# Nanobody edits at the paired tryptophans of a DUF3263 protein

A tryptophan, the second of two consecutive ones on a helix, is the most distinctive residue of this site on a DUF3263 domain-containing protein from Actinomycetota. A short loop follows it, and an arginine-rich helical stretch forms the other part of the surface. The binder is a nanobody of 117 residues. All structures and outcomes here are computed, and none rests on a binding measurement.

Target sequence: MVSVDDPATEASDLADREQRILAFERQWWKLEGSKEQAIRNEFGFSPTRYYQLLNGLVDRPEALAYDPMTVKRLRRLRANRRRQRTARQLGIQL

Starting nanobody: QVQLQESGGGLVEAGGSLRLSCLGSGLVFLLLRYGWFRQAPGKEREFVASIFGDVSEENYADSVKGRFTISRDNAKNTVYLQMSSLKPEDTAVYYCAGNDFFDRKVWGQGTQVTVSS

This is the structural model for those sequences.
């Protein structure tokens, strides 16, 4: 049962498109234009499809292993969104 | 809605310093990231610096690294760009930008910086 298969190459566990999505998340903000237009330019599909893929990707252990800084930032962003939803009435009302 | 207003631009001699401010108003708690871009005459708008809203994650364009510092004061809803060792090549309109939780960018109207030799 002992296997010599070593999962040392984390990039082989993450498809090329998934790697490109993480790279895009590192760089899109430095572009002048909208993220939606940059998504269409880079991937050729809708922002709705892009975010479906991104949401699934961020939770995968392979993505964390491949690009831990980007994935941790994206997970922190989700946590911030949850806090902002909870707190927004307190910040707006009163 | 969120609005951004830049201030602090002006004329300064080469080697000098200038501090730009970006005041946010409206629903500013929705903004996650702030940054500065600039546009010189006849050129495309380019990235200068950014700071992520809740942590000290700063990024700089190579052309300004070591000379410019971005910072924020959350209590005042203000982001600053401290510019030092200014060069004539830094002459541009400087724009503040931010993005909300839906990754939509918000732009200020710009402030002119002119660096004379």
């Amino acid at each position: 049962m002992v296997s010599v298969d070593d999962p040392a190459t984390e990039a082989s566990d993450l498809a090329d498109r998934e790697q490109r999505i993480l790279a895009f998340e590192r760089q899109w903000w430095k572009l002048e234009g909208s993220k939606e237009q940059a998504i269409r330019n880079e991937f050729g599909f809708s922002p709705t499809r892009y975010y479906q893929l991104l949401n699934g990707l961020v939770d995968r252990p392979e993505a964390l292993a491949y690009d831990p800084m980007t994935v941790k930032r994206l997970r922190r962003l989700r946590a911030n969104r949850r806090r902002q939803r909870t707190a927004r009435q307190l910040g707006i009302q009163l | 809605q969120v609005q951004l207003q830049e201030s602090g631009g002006g004329l300064v001699e080469a080697g000098g310093s200038l501090r730009l401010s970006c005041l946010g108003s409206g629903l500013v708690f929705l903004l996650l990231r702030y940054g500065w871009f600039r546009q010189a005459p006849g050129k495309e708008r380019e990235f200068v610096a950014s700071i992520f809203g809740d942590v000290s994650e700063e990024n700089y364009a190579d052309s300004v690294k070591g000379r410019f510092t971005i910072s924020r004061d959350n209590a005042k809803n203000t982001v600053y760009l401290q510019m030092s060792s200014l060069k004539p090549e830094d002459t541009a309109v400087y724009y503040c930008a931010g993005n909300d939780f839906f990754d939509r960018k918000v732009w200020g109207q710009g402030t002119q910086v002119t660096v004379s030799s």

Numbering is sequential along each chain and follows no antibody scheme. In the starting model, the nanobody's CDR3 meets target W28, W29, K35 and the stretch from L77 to Q84. CDR2 faces target R73 and R76, CDR1 touches target W29, L77 and Q84, and framework residues cover target W29 to E32. Each step edits the template, meaning the best design so far, and is compared with it.

## F to Y at position 29

Binder F29, in CDR1, rests against target Q84. With the edit to Y, the complex is predicted to hold about as well as before, and the template stays. Y29 lies against target Q93 instead, apparently trading one peripheral contact for another of similar worth.

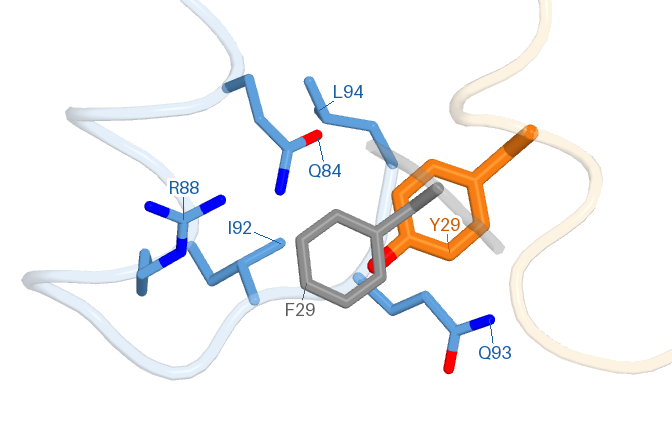
F to Y at position 29 near target Q84 and Q93, with the old side chain gray, the new one orange and target residues blue. Throughout, dashed lines are the polar contacts of just the one model drawn; the discussion ignores those that don't recur across predictions.

## A to M at position 97

Binder A97, at the base of CDR3, contacts target W29. Introducing M increases the predicted affinity, and the variant becomes the template.

M97 itself only grazes W29, and binder F37, F47 and S50 lose their contacts with that ring. Meanwhile, binder F102 gains target R81, and binder K105 adds a hydrogen bond to the backbone of target G33. The benefit may therefore come from a reseating of the interface around the larger side chain.

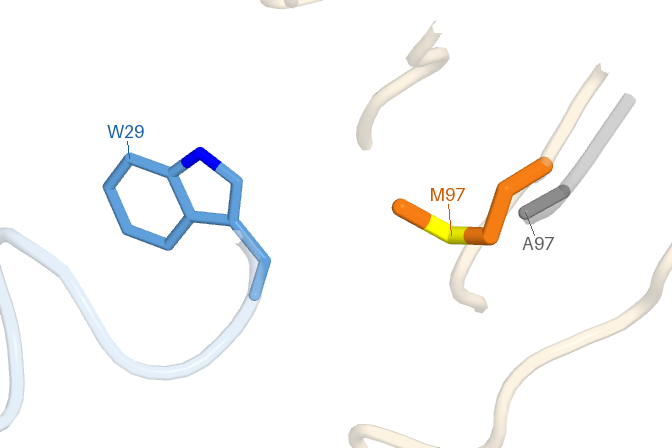
A to M at position 97, with target W29.

## R to E at position 33

Binder R33, in CDR1, lies against target W29 and close to the like charge of target R73. The E variant is predicted to bind far more weakly than the template and is dropped. It yields no reliable pose, so its contacts cannot be read. Relieving the apparent repulsion by reversing the charge does not help, possibly because a carboxylate is a poor neighbor for the tryptophan ring.

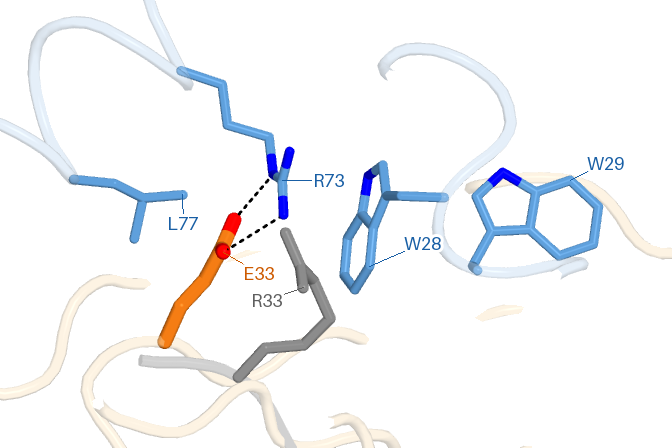
R to E at position 33, with target W28, W29, R73 and L77.

## D to I at position 103

Binder D103, in CDR3, sits against target W28 and K35, forms a salt bridge with K35 and hydrogen-bonds to target Y51. Predicted binding after the edit to I is much weaker, and the template is kept. The variant has no dependable placement on the target. Isoleucine can form neither polar interaction, and hydrophobic bulk seems to be no substitute.

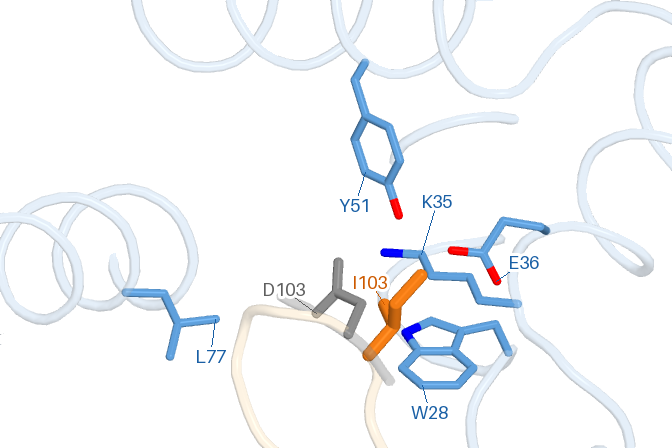
D to I at position 103, with target W28, K35 and Y51.

## R to P at position 33

Binder R33 again starts beside target W29 and R73. Given the edit to P, the variant is expected to fall short of the template in binding, and it is set aside.

P33 still touches W29. Binder L31 gains target R76, while framework R45 no longer packs against target E32. Proline restricts the backbone and lacks an amide hydrogen, so it may distort CDR1 and shift the nanobody.

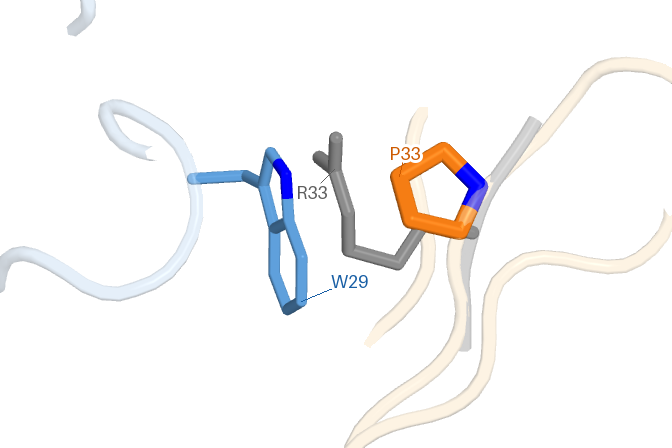
R to P at position 33 beside target W29, with the old binder superposed on the new pose.

## F to L at position 101

Binder F101, in CDR3, lies along target L77, N80 and Q84 and makes a backbone hydrogen bond with target R81. The L variant improves predicted binding and becomes the template.

L101 keeps all these contacts and also packs against R81. A smaller aliphatic side chain probably fits among these helical residues more easily than a rigid ring does.

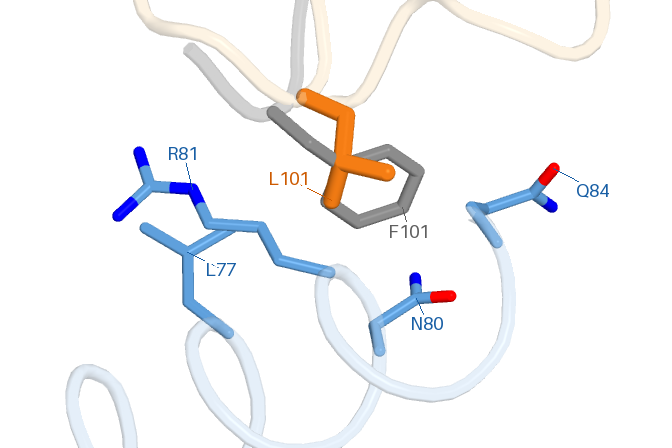
F to L at position 101, with target L77, N80, R81 and Q84.

## D to V at position 103

In this template, binder D103 forms salt bridges with both target K35 and R81, while still touching target W28 and hydrogen-bonding to Y51. Owing to the edit to V, the modelled complex weakens sharply, and the edit is discarded. No trustworthy pose emerges. Valine is close to aspartate in size, which points to the missing carboxylate as the likely cause.

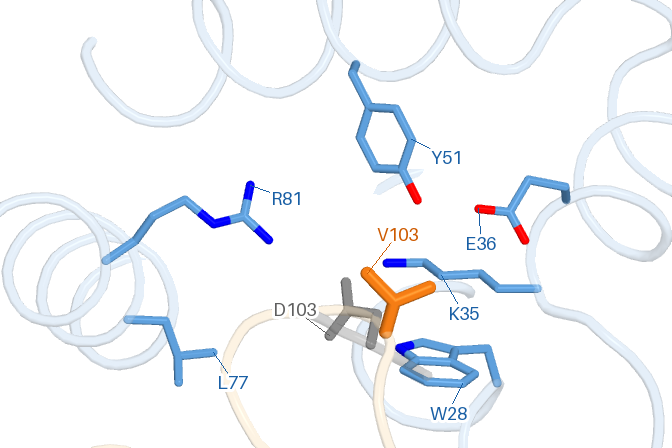
D to V at position 103, with target W28, K35, Y51 and R81.

## D to G at position 103

Binder D103 makes the same contacts with target W28, K35, Y51 and R81. Introducing G greatly decreases the predicted affinity, so the aspartate stays. Again the pose is unresolved. Glycine has no side chain to clash, so crowding cannot explain all three substitutions. What they share is the loss of a negative charge between two positive target residues.

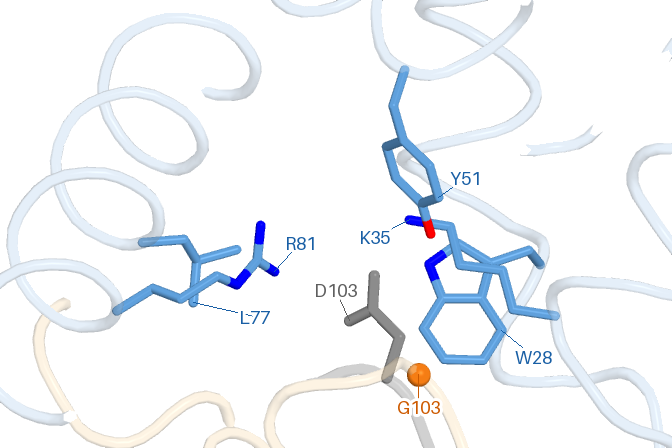
D to G at position 103, with target W28, K35, Y51 and R81.

## F to Y at position 52 and N to V at position 99

Binder F52, in CDR2, contacts target R73, and binder N99, in CDR3, contacts target W28. The variant carrying Y52 and V99 is predicted to bind more strongly than the template, and both edits are carried forward.

Each new residue keeps its predecessor's partner. Binder L32 and L101 lose their packing on target L77, and binder D103 loses its hydrogen bond to target Y51, so the contacts do not explain the gain. Tyrosine may suit the arginine, and valine the nonpolar tryptophan, but neither edit can be credited alone.

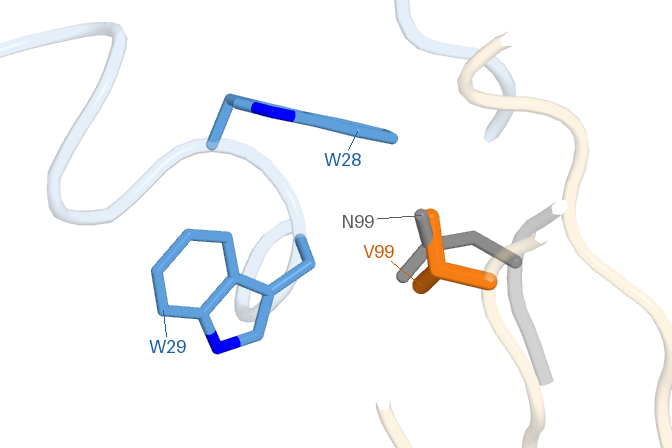
N to V at position 99, with target W28 and W29.

## L to R at position 30

Binder L30, in CDR1, only brushes target Q84. Predicted binding after the edit to R is about the same, and the template is unchanged. R30 is equally marginal to Q84, which suggests that this position is too peripheral for the added charge to matter.

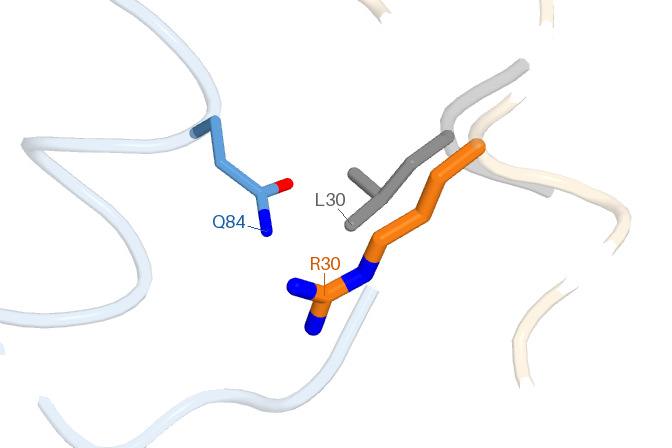
L to R at position 30, with target Q84.

## F to D at position 102

Binder F102, in CDR3, lies against target R81 and Q84. With D in its place, the variant is expected to bind less well than the template and is not kept.

D102 makes no lasting target contact, and binder L101 loses target N80. New contacts of binder F29 with target Q84, binder L32 with target L77 and binder D54 with target R76 do not compensate. Although the helix is rich in arginine, this position seems to need a broad packing surface more than a negative charge.

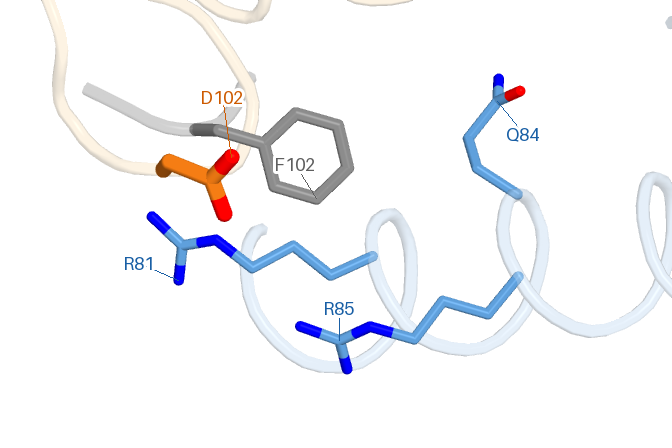
F to D at position 102, with target R81, Q84 and R85.

## L to Y at position 32

Binder L32, in CDR1, makes only slight contact with target L77. The Y variant does essentially nothing to predicted binding, and the template stands.

Y32 packs against L77, binder F29 and L30 settle on target Q84, and binder F37 regains target W29. Binder L101, however, loses target R81. The gains and the loss may cancel.

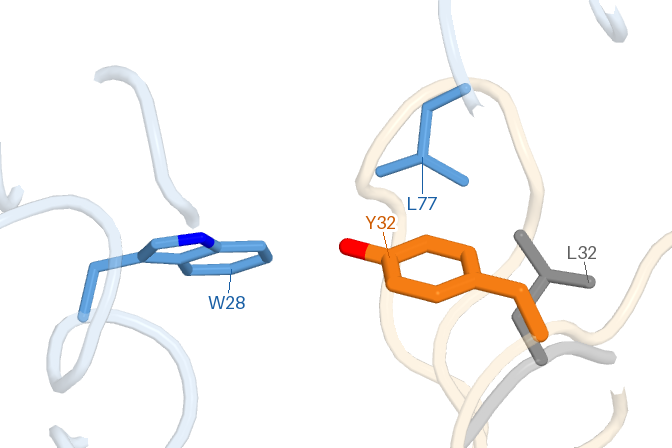
L to Y at position 32, with target W28 and L77.

## F to L at position 29 and L to V at position 101

Binder F29 grazes target Q84, while binder L101 contacts target N80, R81 and Q84 and makes its backbone hydrogen bond with R81. With both edits, the complex is predicted to be about as stable as before, and neither is adopted.

L29 has no persistent partner. V101 keeps the hydrogen bond but packs against target L77 and N80, while binder L30 takes up target Q84. The backbone bond probably helps a smaller aliphatic residue fit, although the paired edits cannot be separated.

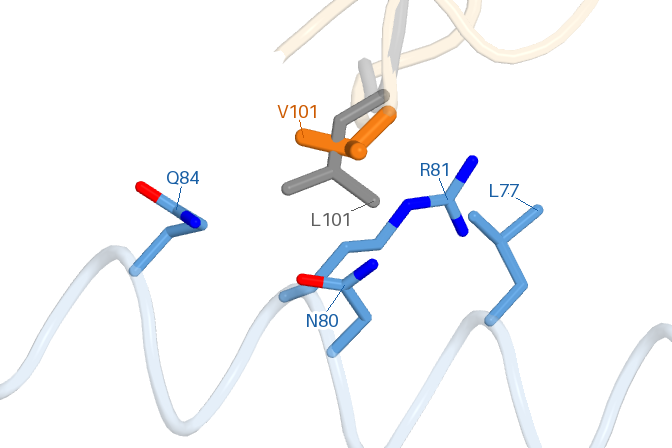
L to V at position 101, with target L77, N80, R81 and Q84.

## R to V at position 33

Binder R33 still touches target W29 near target R73. Introducing V leaves the predicted affinity about unchanged, and the template remains.

V33 keeps the W29 contact. Binder S50 gains a hydrogen bond to W29, binder L32 packs against target L77, and binder D54 forms a salt bridge with target R76. The positive charge thus appears dispensable, and a small nonpolar side chain serves about equally well.

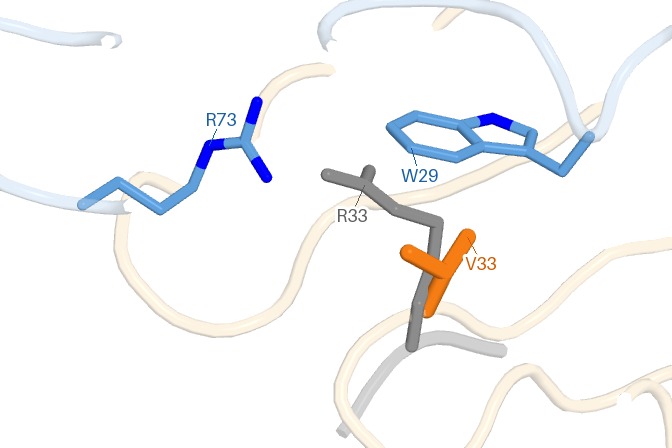
R to V at position 33, with target W29 and R73.

## R to E at position 33, on the updated template

This edit again replaces binder R33 beside target W29 and R73, now with Y52, V99 and L101 present. The variant's predicted binding is far weaker than the template's, and it is dropped.

This time there is a pose to inspect. E33 hydrogen-bonds to W29 and forms a salt bridge with R73, while binder L32 gains target L77 and binder V99 gains W29. These favorable-looking contacts do not explain the result. One possibility is that stripping water from a carboxylate beside the ring costs more than the new bonds return.

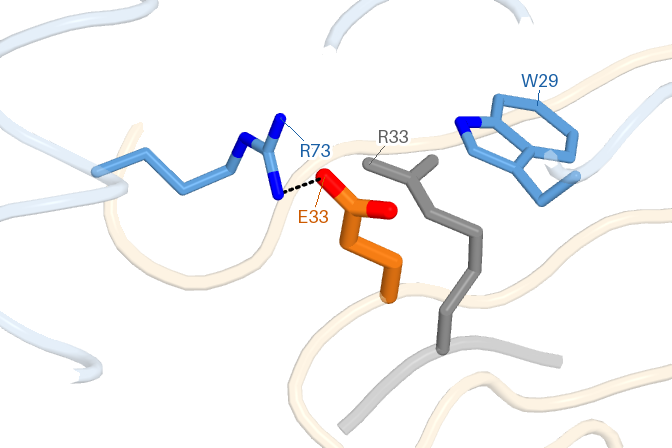
R to E at position 33 on the updated template, with target W29 and R73.

## V to S at position 55 and F to D at position 102

Binder V55, in CDR2, has no regular target contact, whereas binder F102 lies against target R81 and Q84. Predicted binding after the two edits is weaker, and the template is retained.

S55 also stays clear of the target. D102 only skims R81, and binder L101 loses its packing on that residue. Because F to D at position 102 is also unfavorable alone, the missing ring is the likely cause.

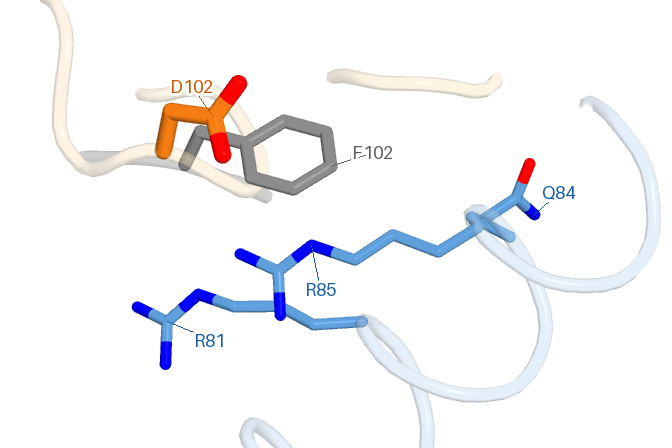
F to D at position 102, with target R81, Q84 and R85.

## K to W at position 105

Binder K105, in CDR3, lies against target W28 and W29 and hydrogen-bonds to the backbone of target W29, L31 and G33. Given the edit to W, the variant is expected to fall far short of the template in binding, and it is discarded.

W105 touches more of the target, covering W28, W29, L31, G33 and S34, but keeps only the hydrogen bond to W29. Lysine's ammonium group can donate to several backbone carbonyls where the helix ends, whereas the indole has a single donor. The extra packing apparently cannot replace that network.

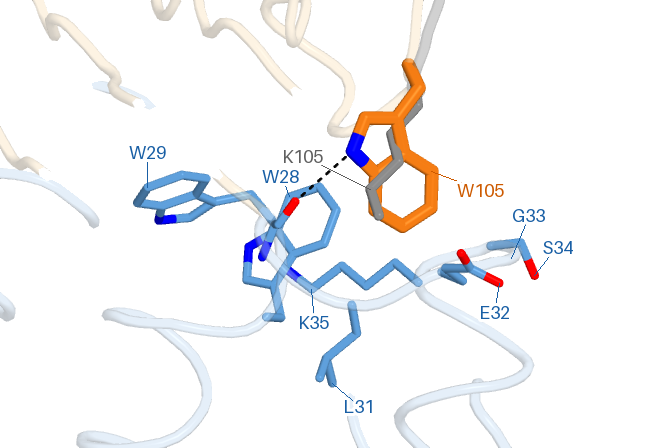
K to W at position 105, with target W28, W29, L31, G33 and S34.

## The resulting design

The best design carries F to Y at position 52, A to M at position 97, N to V at position 99 and F to L at position 101. It is predicted to bind far better than the starting nanobody, and its interface is modelled with confidence.

Final nanobody: QVQLQESGGGLVEAGGSLRLSCLGSGLVFLLLRYGWFRQAPGKEREFVASIYGDVSEENYADSVKGRFTISRDNAKNTVYLQMSSLKPEDTAVYYCMGVDLFDRKVWGQGTQVTVSS

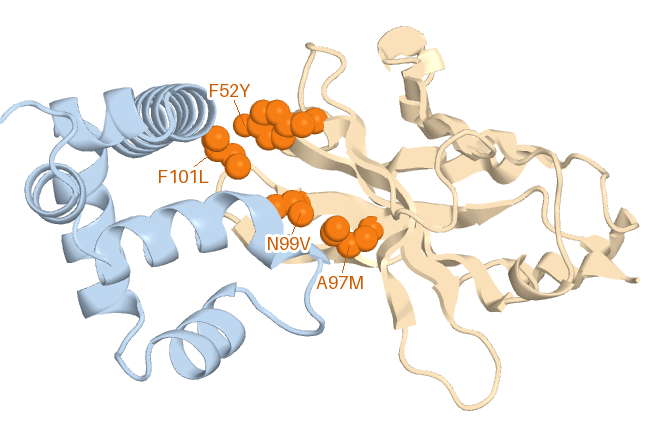
The final complex, with the target pale blue, the binder pale orange and side chains that differ from the start as orange spheres.

## What the predictions favor at this site

The predictions favor an interface carried by CDR3, with two charged anchors. Binder position 103 needs a carboxylate, supplied by aspartate, between target K35 and R81. Position 105 favors lysine, which lies along target W28 and W29 and bonds to the backbone of the adjoining loop.

Around these anchors, the models favor nonpolar side chains. Leucine is preferred to phenylalanine at binder position 101, against target N80, R81 and Q84, and phenylalanine is preferred to aspartate at 102. Methionine at 97 seems to help indirectly. Binder Y52 on target R73 and binder V99 on target W28 are supported only as a pair. Position 33 accepts arginine or valine against target W29, while positions 29, 30 and 32 tolerate the edits tried. Framework F37 and F47 cover target K30, and framework R45 pairs with target E32, though none of the three is varied here.

The predictions argue against removing the carboxylate at binder position 103, placing tryptophan at 105 or placing proline at 33. They also disfavor glutamate at 33 and aspartate at 102, even though target arginines lie close to both.